At the heart of this site sits a tryptophan, a broad aromatic surface with an arginine right beside it in the chain, so a binder meets grease and positive charge side by side. The target is tRNA lysidine(34) synthetase, TilS, from a Chloroflexota bacterium, an enzyme that modifies a cytidine in the anticodon of a transfer RNA. The binder is a nanobody, numbered here simply from one end of the chain to the other rather than by an antibody scheme.

Target sequence: MTEAPRERVPAEPVRIAVPGETSLPCWHVTARVIAGAADASPGAFVAHFDAARLGTCLFVRRRRTGDRFRPLGMSGEKKLQDFMVDARIPAAHRDEVPIVCSESQIAWVVGWRIDDRMKVSPDTRAVLRLEFSPE
Starting nanobody: DVQLVESGGGLVQAGGSLGLSCAASGTISGAIIAGWYRQAPGKQREMVATSLGPISAVYADSAKGRFTISRDNAKNTVYLQMNSLKPEDTAVYYCNYRGSDGYGNEYDYWGQGTQVTVSS

Folding the sequences together gives this model.
């Protein structure tokens, strides 16, 4: 079934510019640090994070066996595979979902859910806004 | 809320072509996955084609080479162009949108279905 010779999401992590813009095979990634409130209606390919908690050393990669994260709203970690099954992401597309991560953990399953530990809170001083645009 | 409305179904002769469309109404900020499924009488609903954003498409073996999924995100519409139709393609075709509303709430919406009948 798999047909595309071109990887849409890299298997090896690709460092993204923060702040700045990064071009990937199928995505243009824009990272901005904002003093103030998050966008009112961000859309599925935009996410906001507490900049201090997430940091600026960020990567985009394909999912890996054994990946875990804490989906926004949950108190504990969940296997990424279980999250994708529960979200009804077709198996054939799961390797194409971009995963944003820091050096230590997944921050965002792009299009679905951020990690709860990185969420904007009342004590957030700066917001990191990431946007994925199709290229 | 969000309503999905399929159109384009109908009766067509074997070998013919038919274009389906599915327009989403309501406040969807881009579906992450849009797809077409079908259900023939007495059978389970099966995937025909899905797309992840504007980037890639996956097809069931039975549809590959004959059907093309496409999207117009500005109109929140997904299409299925069906060529070289066969009687075994006869089914109710459903569209499906999955993703997030941009606030971390996930959604999984289905249309009511449109009948496609392929006569020999």
């Amino acid at each position: 079934m798999t047909e595309a010779p071109r990887e849409r999401v890299p298997a090896e992590p690709v460092r993204i510019a923060v702040p700045g813009e990064t071009s990937l095979p199928c995505w243009h990634v824009t990272a901005r640090v904002i003093a103030g409130a998050a966008d009112a209606s961000p859309g599925a390919f935009v996410a906001h994070f507490d900049a201090a908690r997430l940091g600026t050393c960020l990567f985009v990669r394909r999912r890996r066996t054994g990946d875990r994260f804490r989906p926004l709203g949950m108190s504990g970690e969940k296997k990424l595979q279980d999250f994708m099954v529960d979200a009804r992401i077709p198996a054939a597309h799961r390797d194409e979902v971009p995963i944003v991560c820091s050096e230590s953990q997944i921050a965002w399953v792009v299009g679905w859910r951020i990690d709860d530990r990185m969420k904007v809170s009342p004590d957030t001083r700066a917001v990191l806004r990431l946007e994925f645009s199709p290229e | 809320d969000v309503q999905l409305v399929e159109s384009g179904g109908g009766l067509v002769q074997a070998g013919g072509s038919l274009g389906l469309s599915c327009a989403a109404s309501g406040t969807i900020s881009g579906a992450i996955i849009a797809g077409w499924y079908r259900q023939a009488p007495g059978k389970q609903r099966e995937m025909v084609a899905t797309s992840l954003g504007p980037i890639s498409a996956v097809y069931a073996d039975s549809a590959k080479g004959r059907f093309t999924i496409s999207r117009d995100n500005a109109k929140n519409t997904v299409y299925l162009q069906m060529n070289s139709l066969k009687p075994e393609d006869t089914a109710v075709y459903y569209c499906n949108y999955r993703g997030s509303d941009g606030y971390g709430n996930e959604y999984d919406y289905w249309g009511q279905g449109t009948q496609v009948t392929v006569s020999s």

Everything that follows, structures and outcomes alike, comes from computer models; nobody has yet checked any of it at the bench.

The tryptophan is Trp112 and its neighbour is Arg113. In the starting model, the binder's Ile32 and Ile33, in CDR1, lie against Trp112. In CDR2, binder Leu52 and Val58 face a target helix carrying Ala92, His93 and Glu96, while binder Ile55 reaches target Arg8, Cys26 and Trp27. In CDR3, binder Glu106 pairs its charge with target Arg113, and binder Arg98 and Asp108 both engage target Arg88. Each variant below starts from the current lead, which changes only when a variant is predicted to beat it.

We begin in CDR1 with Ser29 to Ala. This replacement is predicted to bind worse, so the starting design remains the current lead. Binder Ser29 only grazes target Gly43 and Ala44, and the model gives no trustworthy placement for the alanine. The contacts therefore don't explain the loss.

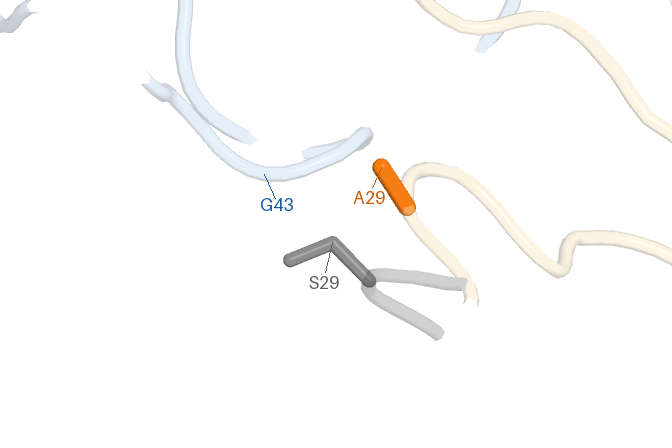
Ser29 to Ala in the binder, old side chain gray and new one orange, with the target's Gly43 in blue. Only one of the repeated predictions is pictured each time, with dashes for its possible hydrogen bonds; some don't hold up in repeat predictions, and the text doesn't count them.

Next comes CDR3, and Gly102 to Asp. The variant comes out behind in the prediction, and the lead stands. The binder's glycine lightly touches target Pro42 and Gly43. Aspartate brings a negative charge to neighbours that carry none to pair with it, which may be the difficulty, though its modelled position is too uncertain to show this.

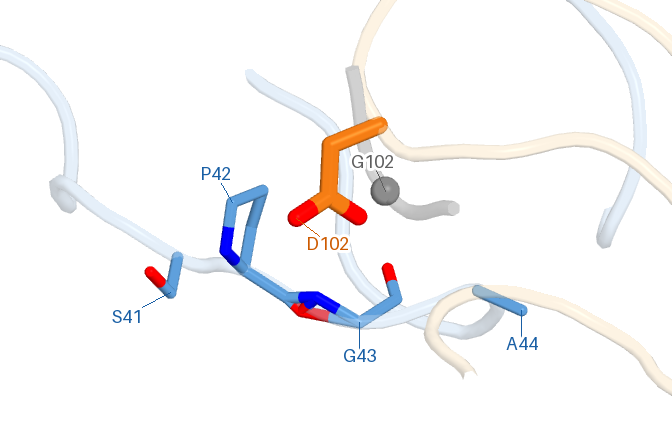
Gly102 to Asp in the binder, laid onto the earlier design's pose, with target Ser41, Pro42, Gly43 and Ala44.

In CDR2, the replacement is Val58 to Tyr. Predicted affinity rises, and Tyr58 goes into the current lead. Binder Val58 packs against target Ala92 and His93; Tyr58 is modelled against Ala92 alone. The gain is thus not a matter of touching more residues. Tyrosine's larger, aromatic side chain may simply suit this edge of the helix better.

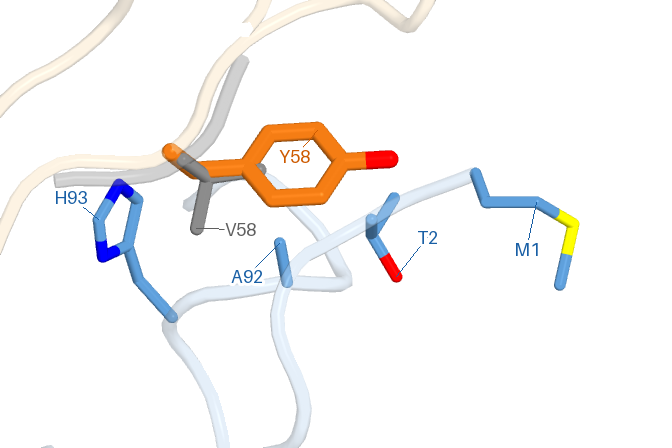
Val58 to Tyr in the binder, with target Met1, Thr2, Ala92 and His93.

Staying in CDR2, we take Ser51 to Phe. It is predicted to be harmful and is not kept. The binder's serine makes only slight contact with target His93. Phenylalanine is far bulkier, and one plausible reading is that there is no good room for it, but the model doesn't settle where the ring goes.

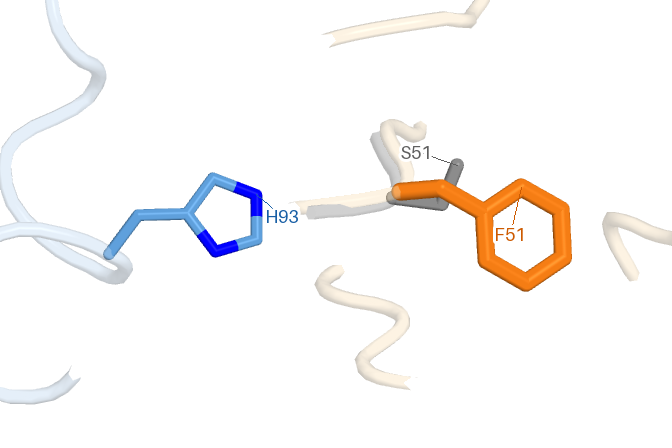
Ser51 to Phe in the binder, with target His93.

Back in CDR3, the replacement is Gly104 to Tyr. This one is predicted to bind far better, a large step, and Tyr104 joins the lead. Binder Gly104, with no side chain, just brushes target Leu72 and Arg113. Tyr104 lies against target Leu72 and Gly73, while its backbone hydrogen-bonds to Arg113. Nearby, the backbone of binder Tyr103 gains a hydrogen bond to Arg113, and binder Glu106 now packs on target Ala87. The likely reason is that an aromatic side chain covers surface that glycine leaves bare.

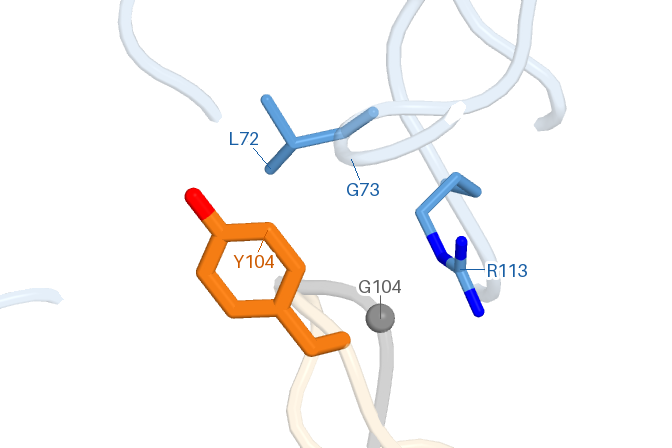
Gly104 to Tyr in the binder, with target Leu72, Gly73 and Arg113.

Now Gly53 to Ile, in CDR2. It comes out level with the current lead, so the lead is unchanged. Neither the glycine nor the isoleucine holds a steady contact with the target. Binder Ile33 shifts a little, picking up target Ile89 and giving up His93. A side chain that finds no partner would be expected to matter little.

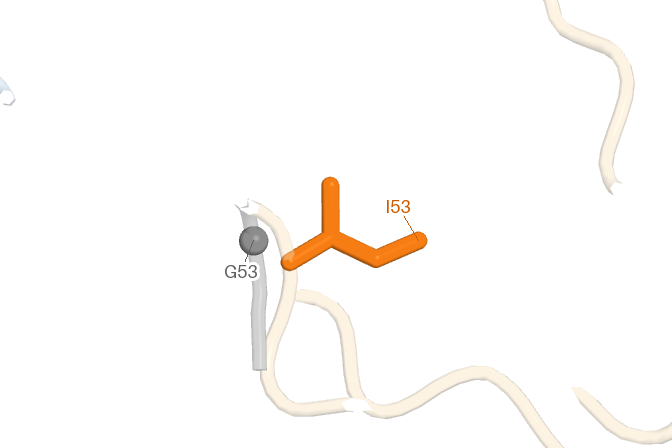
Gly53 to Ile in the binder, with no target residue close enough to be drawn.

The next variant carries two replacements, Ile55 to Leu in CDR2 and Tyr104 to His in CDR3. Together they are expected to reduce affinity severely, and neither is carried forward. In the lead, binder Ile55 packs on target Arg8, Cys26 and Trp27, with its backbone hydrogen-bonded to Arg8; binder Tyr104 covers Leu72 and Gly73. Neither new side chain is placed with confidence. Both changes disturb working contacts, and this variant can't tell us which costs more.

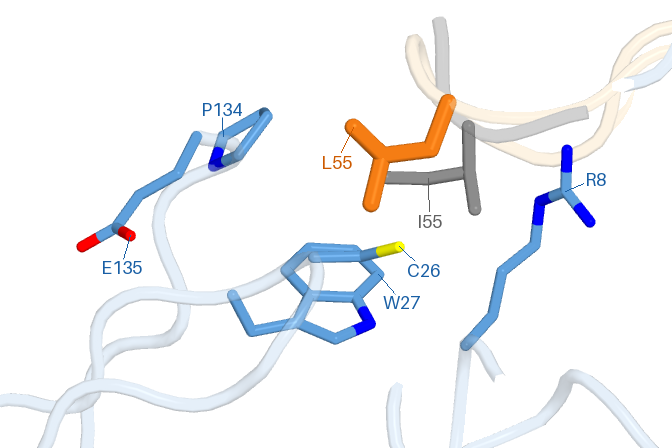
Ile55 to Leu in the binder, with target Arg8, Cys26, Trp27, Pro134 and Glu135.

Another pair follows: Gly30 to Asn in CDR1 and Leu52 to Phe in CDR2. The pair is predicted to be helpful, and both replacements enter the current lead. Binder residue 30 has no steady target contact before or after. At 52, leucine packs on target His93 and Glu96, whereas phenylalanine also reaches Trp27, Val97 and Trp112. The broader aromatic surface is the visible candidate for the gain, but the two changes were never separated, so the credit stays shared.

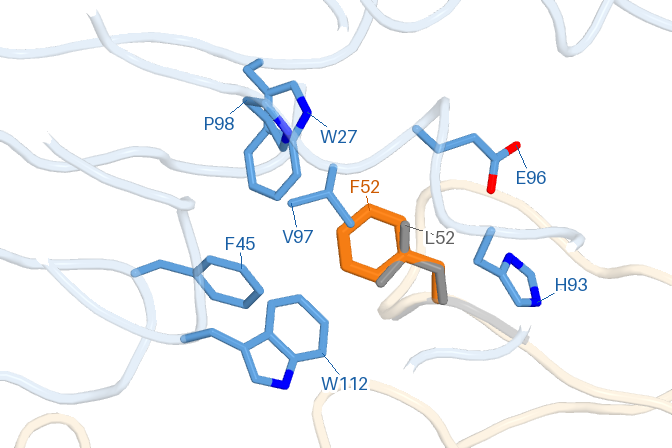
Leu52 to Phe in the binder, with target Trp27, Phe45, His93, Glu96, Val97, Pro98 and Trp112.

What about Ile55 to Gly? Predicted affinity falls, and isoleucine stays. In the lead, binder Ile55 packs on target Arg8, Cys26, Trp27 and Pro134, and its backbone hydrogen-bonds to Arg8. Glycine keeps only a faint touch on Arg8. Binder Pro54 moves onto target Trp27, apparently too little to make up for the lost greasy side chain.

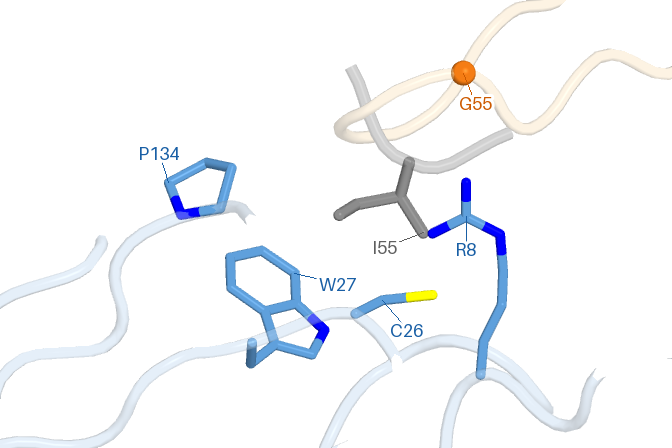
Ile55 to Gly in the binder, with target Arg8, Cys26, Trp27 and Pro134.

Gly53 to Ile returns, now beside Phe52. Again it is predicted to be harmless, no better and no worse, and the lead keeps its glycine. This time the isoleucine does land on target Phe45. Elsewhere, though, binder Ile32 lets go of target Ala44, Ile33 trades His93 for Ile89, and Phe52 loses Trp27. The new contact and the losses may roughly cancel.

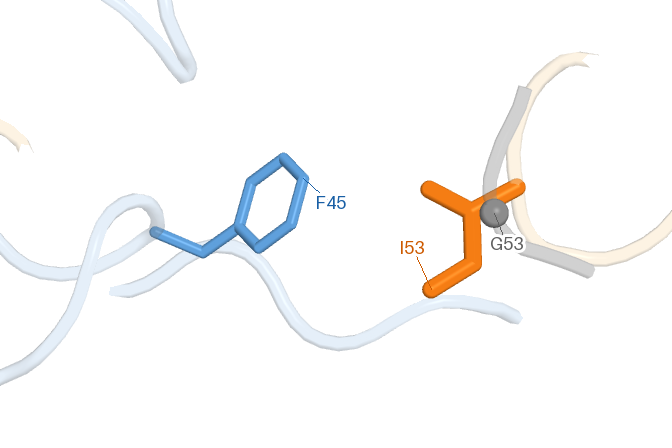
Gly53 to Ile in the binder, with target Phe45.

At 58, we try Tyr58 to Leu. The variant is predicted to bind worse, so tyrosine remains. Leucine touches both target Ala92 and His93, where tyrosine touches only Ala92, so counting neighbours again misleads. Like valine before it, leucine is aliphatic and lacks tyrosine's ring and hydroxyl, which may be what matters here.

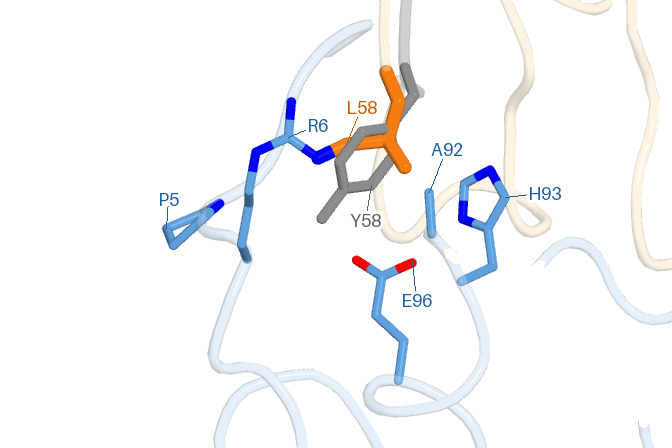
Tyr58 to Leu in the binder, with target Pro5, Arg6, Ala92, His93 and Glu96.

CDR1 comes up again with Ser29 to Val. No real change is predicted, and the lead stays put. Neither side chain has a steady target contact, although binder Tyr103, over in CDR3, loses its packing on target Pro42. Alanine at this position did worse in the starting design, and the contacts give no clear reason for the difference.

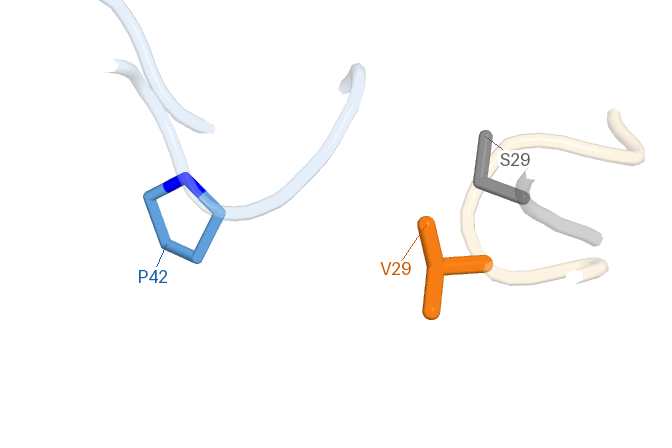
Ser29 to Val in the binder, with target Pro42.

Two replacements come together next: Ile55 to Gly in CDR2 and Arg98 to Lys in CDR3. The variant falls far behind in the prediction, and both are dropped. Glycine again gives up the packing on target Cys26, Trp27 and Pro134, grazing only Arg8 and Glu96. Lys98 packs on target Arg88 and Pro90 but loses the hydrogen bond that the arginine side chain makes to Arg88's backbone. Since glycine at 55 is also predicted to hurt by itself, it probably accounts for part of the drop; the lysine's share is unclear.

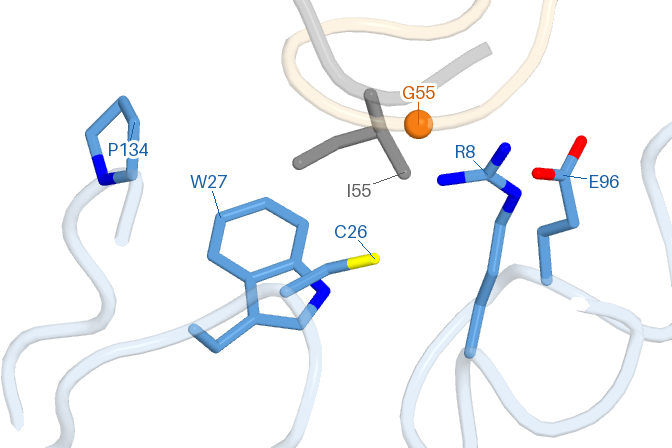
Ile55 to Gly in the binder, from the variant that also carries Arg98 to Lys, with target Arg8, Cys26, Trp27, Glu96 and Pro134.

Now Glu106 to Met, in CDR3. It comes out about even, and glutamate is retained. Binder Glu106 packs on target Phe83 and Ala87 and forms a salt bridge with Arg113. Methionine keeps the packing and loses the salt bridge, while binder Asn30 gains contacts with target Gly43 and Ala44. Those changes may offset one another.

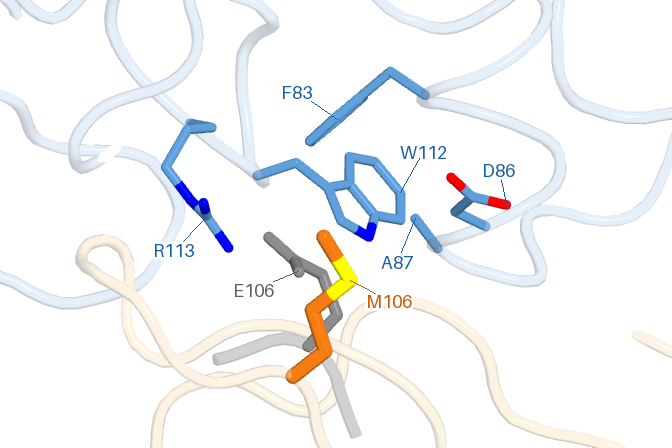
Glu106 to Met in the binder, with target Phe83, Asp86, Ala87, Trp112 and Arg113.

Then Ala57 to Thr in CDR2 with Arg98 to Lys in CDR3. The prediction barely moves, so neither is adopted. Thr57 adds only a light touch on target His93. Lys98 again swaps the hydrogen bond to Arg88's backbone for packing on Arg88 and Pro90. Lysine preserves the positive charge, which may help it stand in for arginine, though the threonine could be masking a small cost.

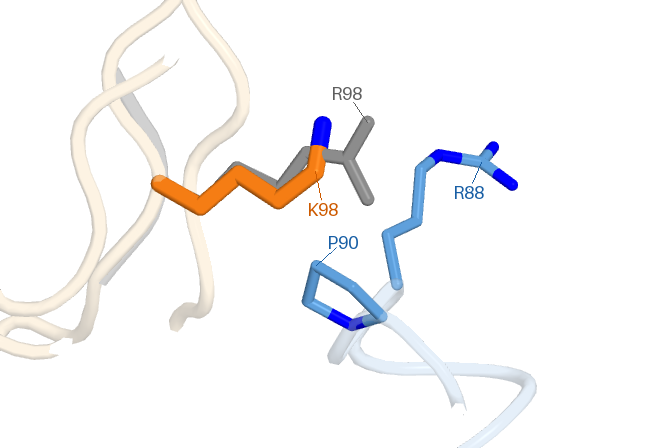
Arg98 to Lys in the binder, with target Arg88 and Pro90.

That leaves the overall best as the lead carrying Asn30, Phe52, Tyr58 and Tyr104. It is predicted to bind far better than the starting nanobody, with a confidently modelled interface.

Final nanobody: DVQLVESGGGLVQAGGSLGLSCAASGTISNAIIAGWYRQAPGKQREMVATSFGPISAYYADSAKGRFTISRDNAKNTVYLQMNSLKPEDTAVYYCNYRGSDGYYNEYDYWGQGTQVTVSS

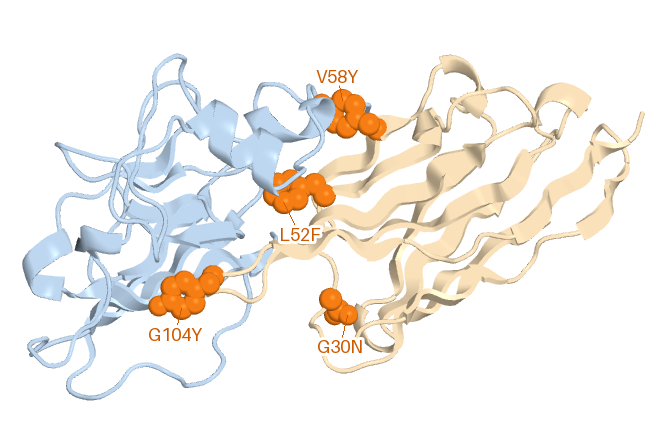
The whole final complex, target pale blue and binder pale orange, with the side chains that differ from the start as orange spheres.

So what does this target want from a binder? The predictions favor a tyrosine at binder position 104, over target Leu72 and Gly73, as the clearest single gain. They favor tyrosine at 58 too, beside Ala92, over either valine or leucine. Phenylalanine at 52 suits the patch around target Trp27, His93 and Trp112, with the caveat that it arrived together with Asn30. Position 55 needs a greasy side chain against Cys26, Trp27 and Pro134: glycine is predicted to hurt there, and leucine is doubtful, having been seen only alongside a second change. At 98, a positive charge near Arg88 seems sufficient, but arginine remains the safer choice. At 106, packing on Phe83 and Ala87 appears to matter at least as much as the charge pairing with Arg113. Positions 53 and 29 offer little, and alanine at 29 is best avoided. The predictions also advise against a bulky ring at 51 or a negative charge at 102. Above all, they favor well-placed aromatic side chains over a longer list of contacts.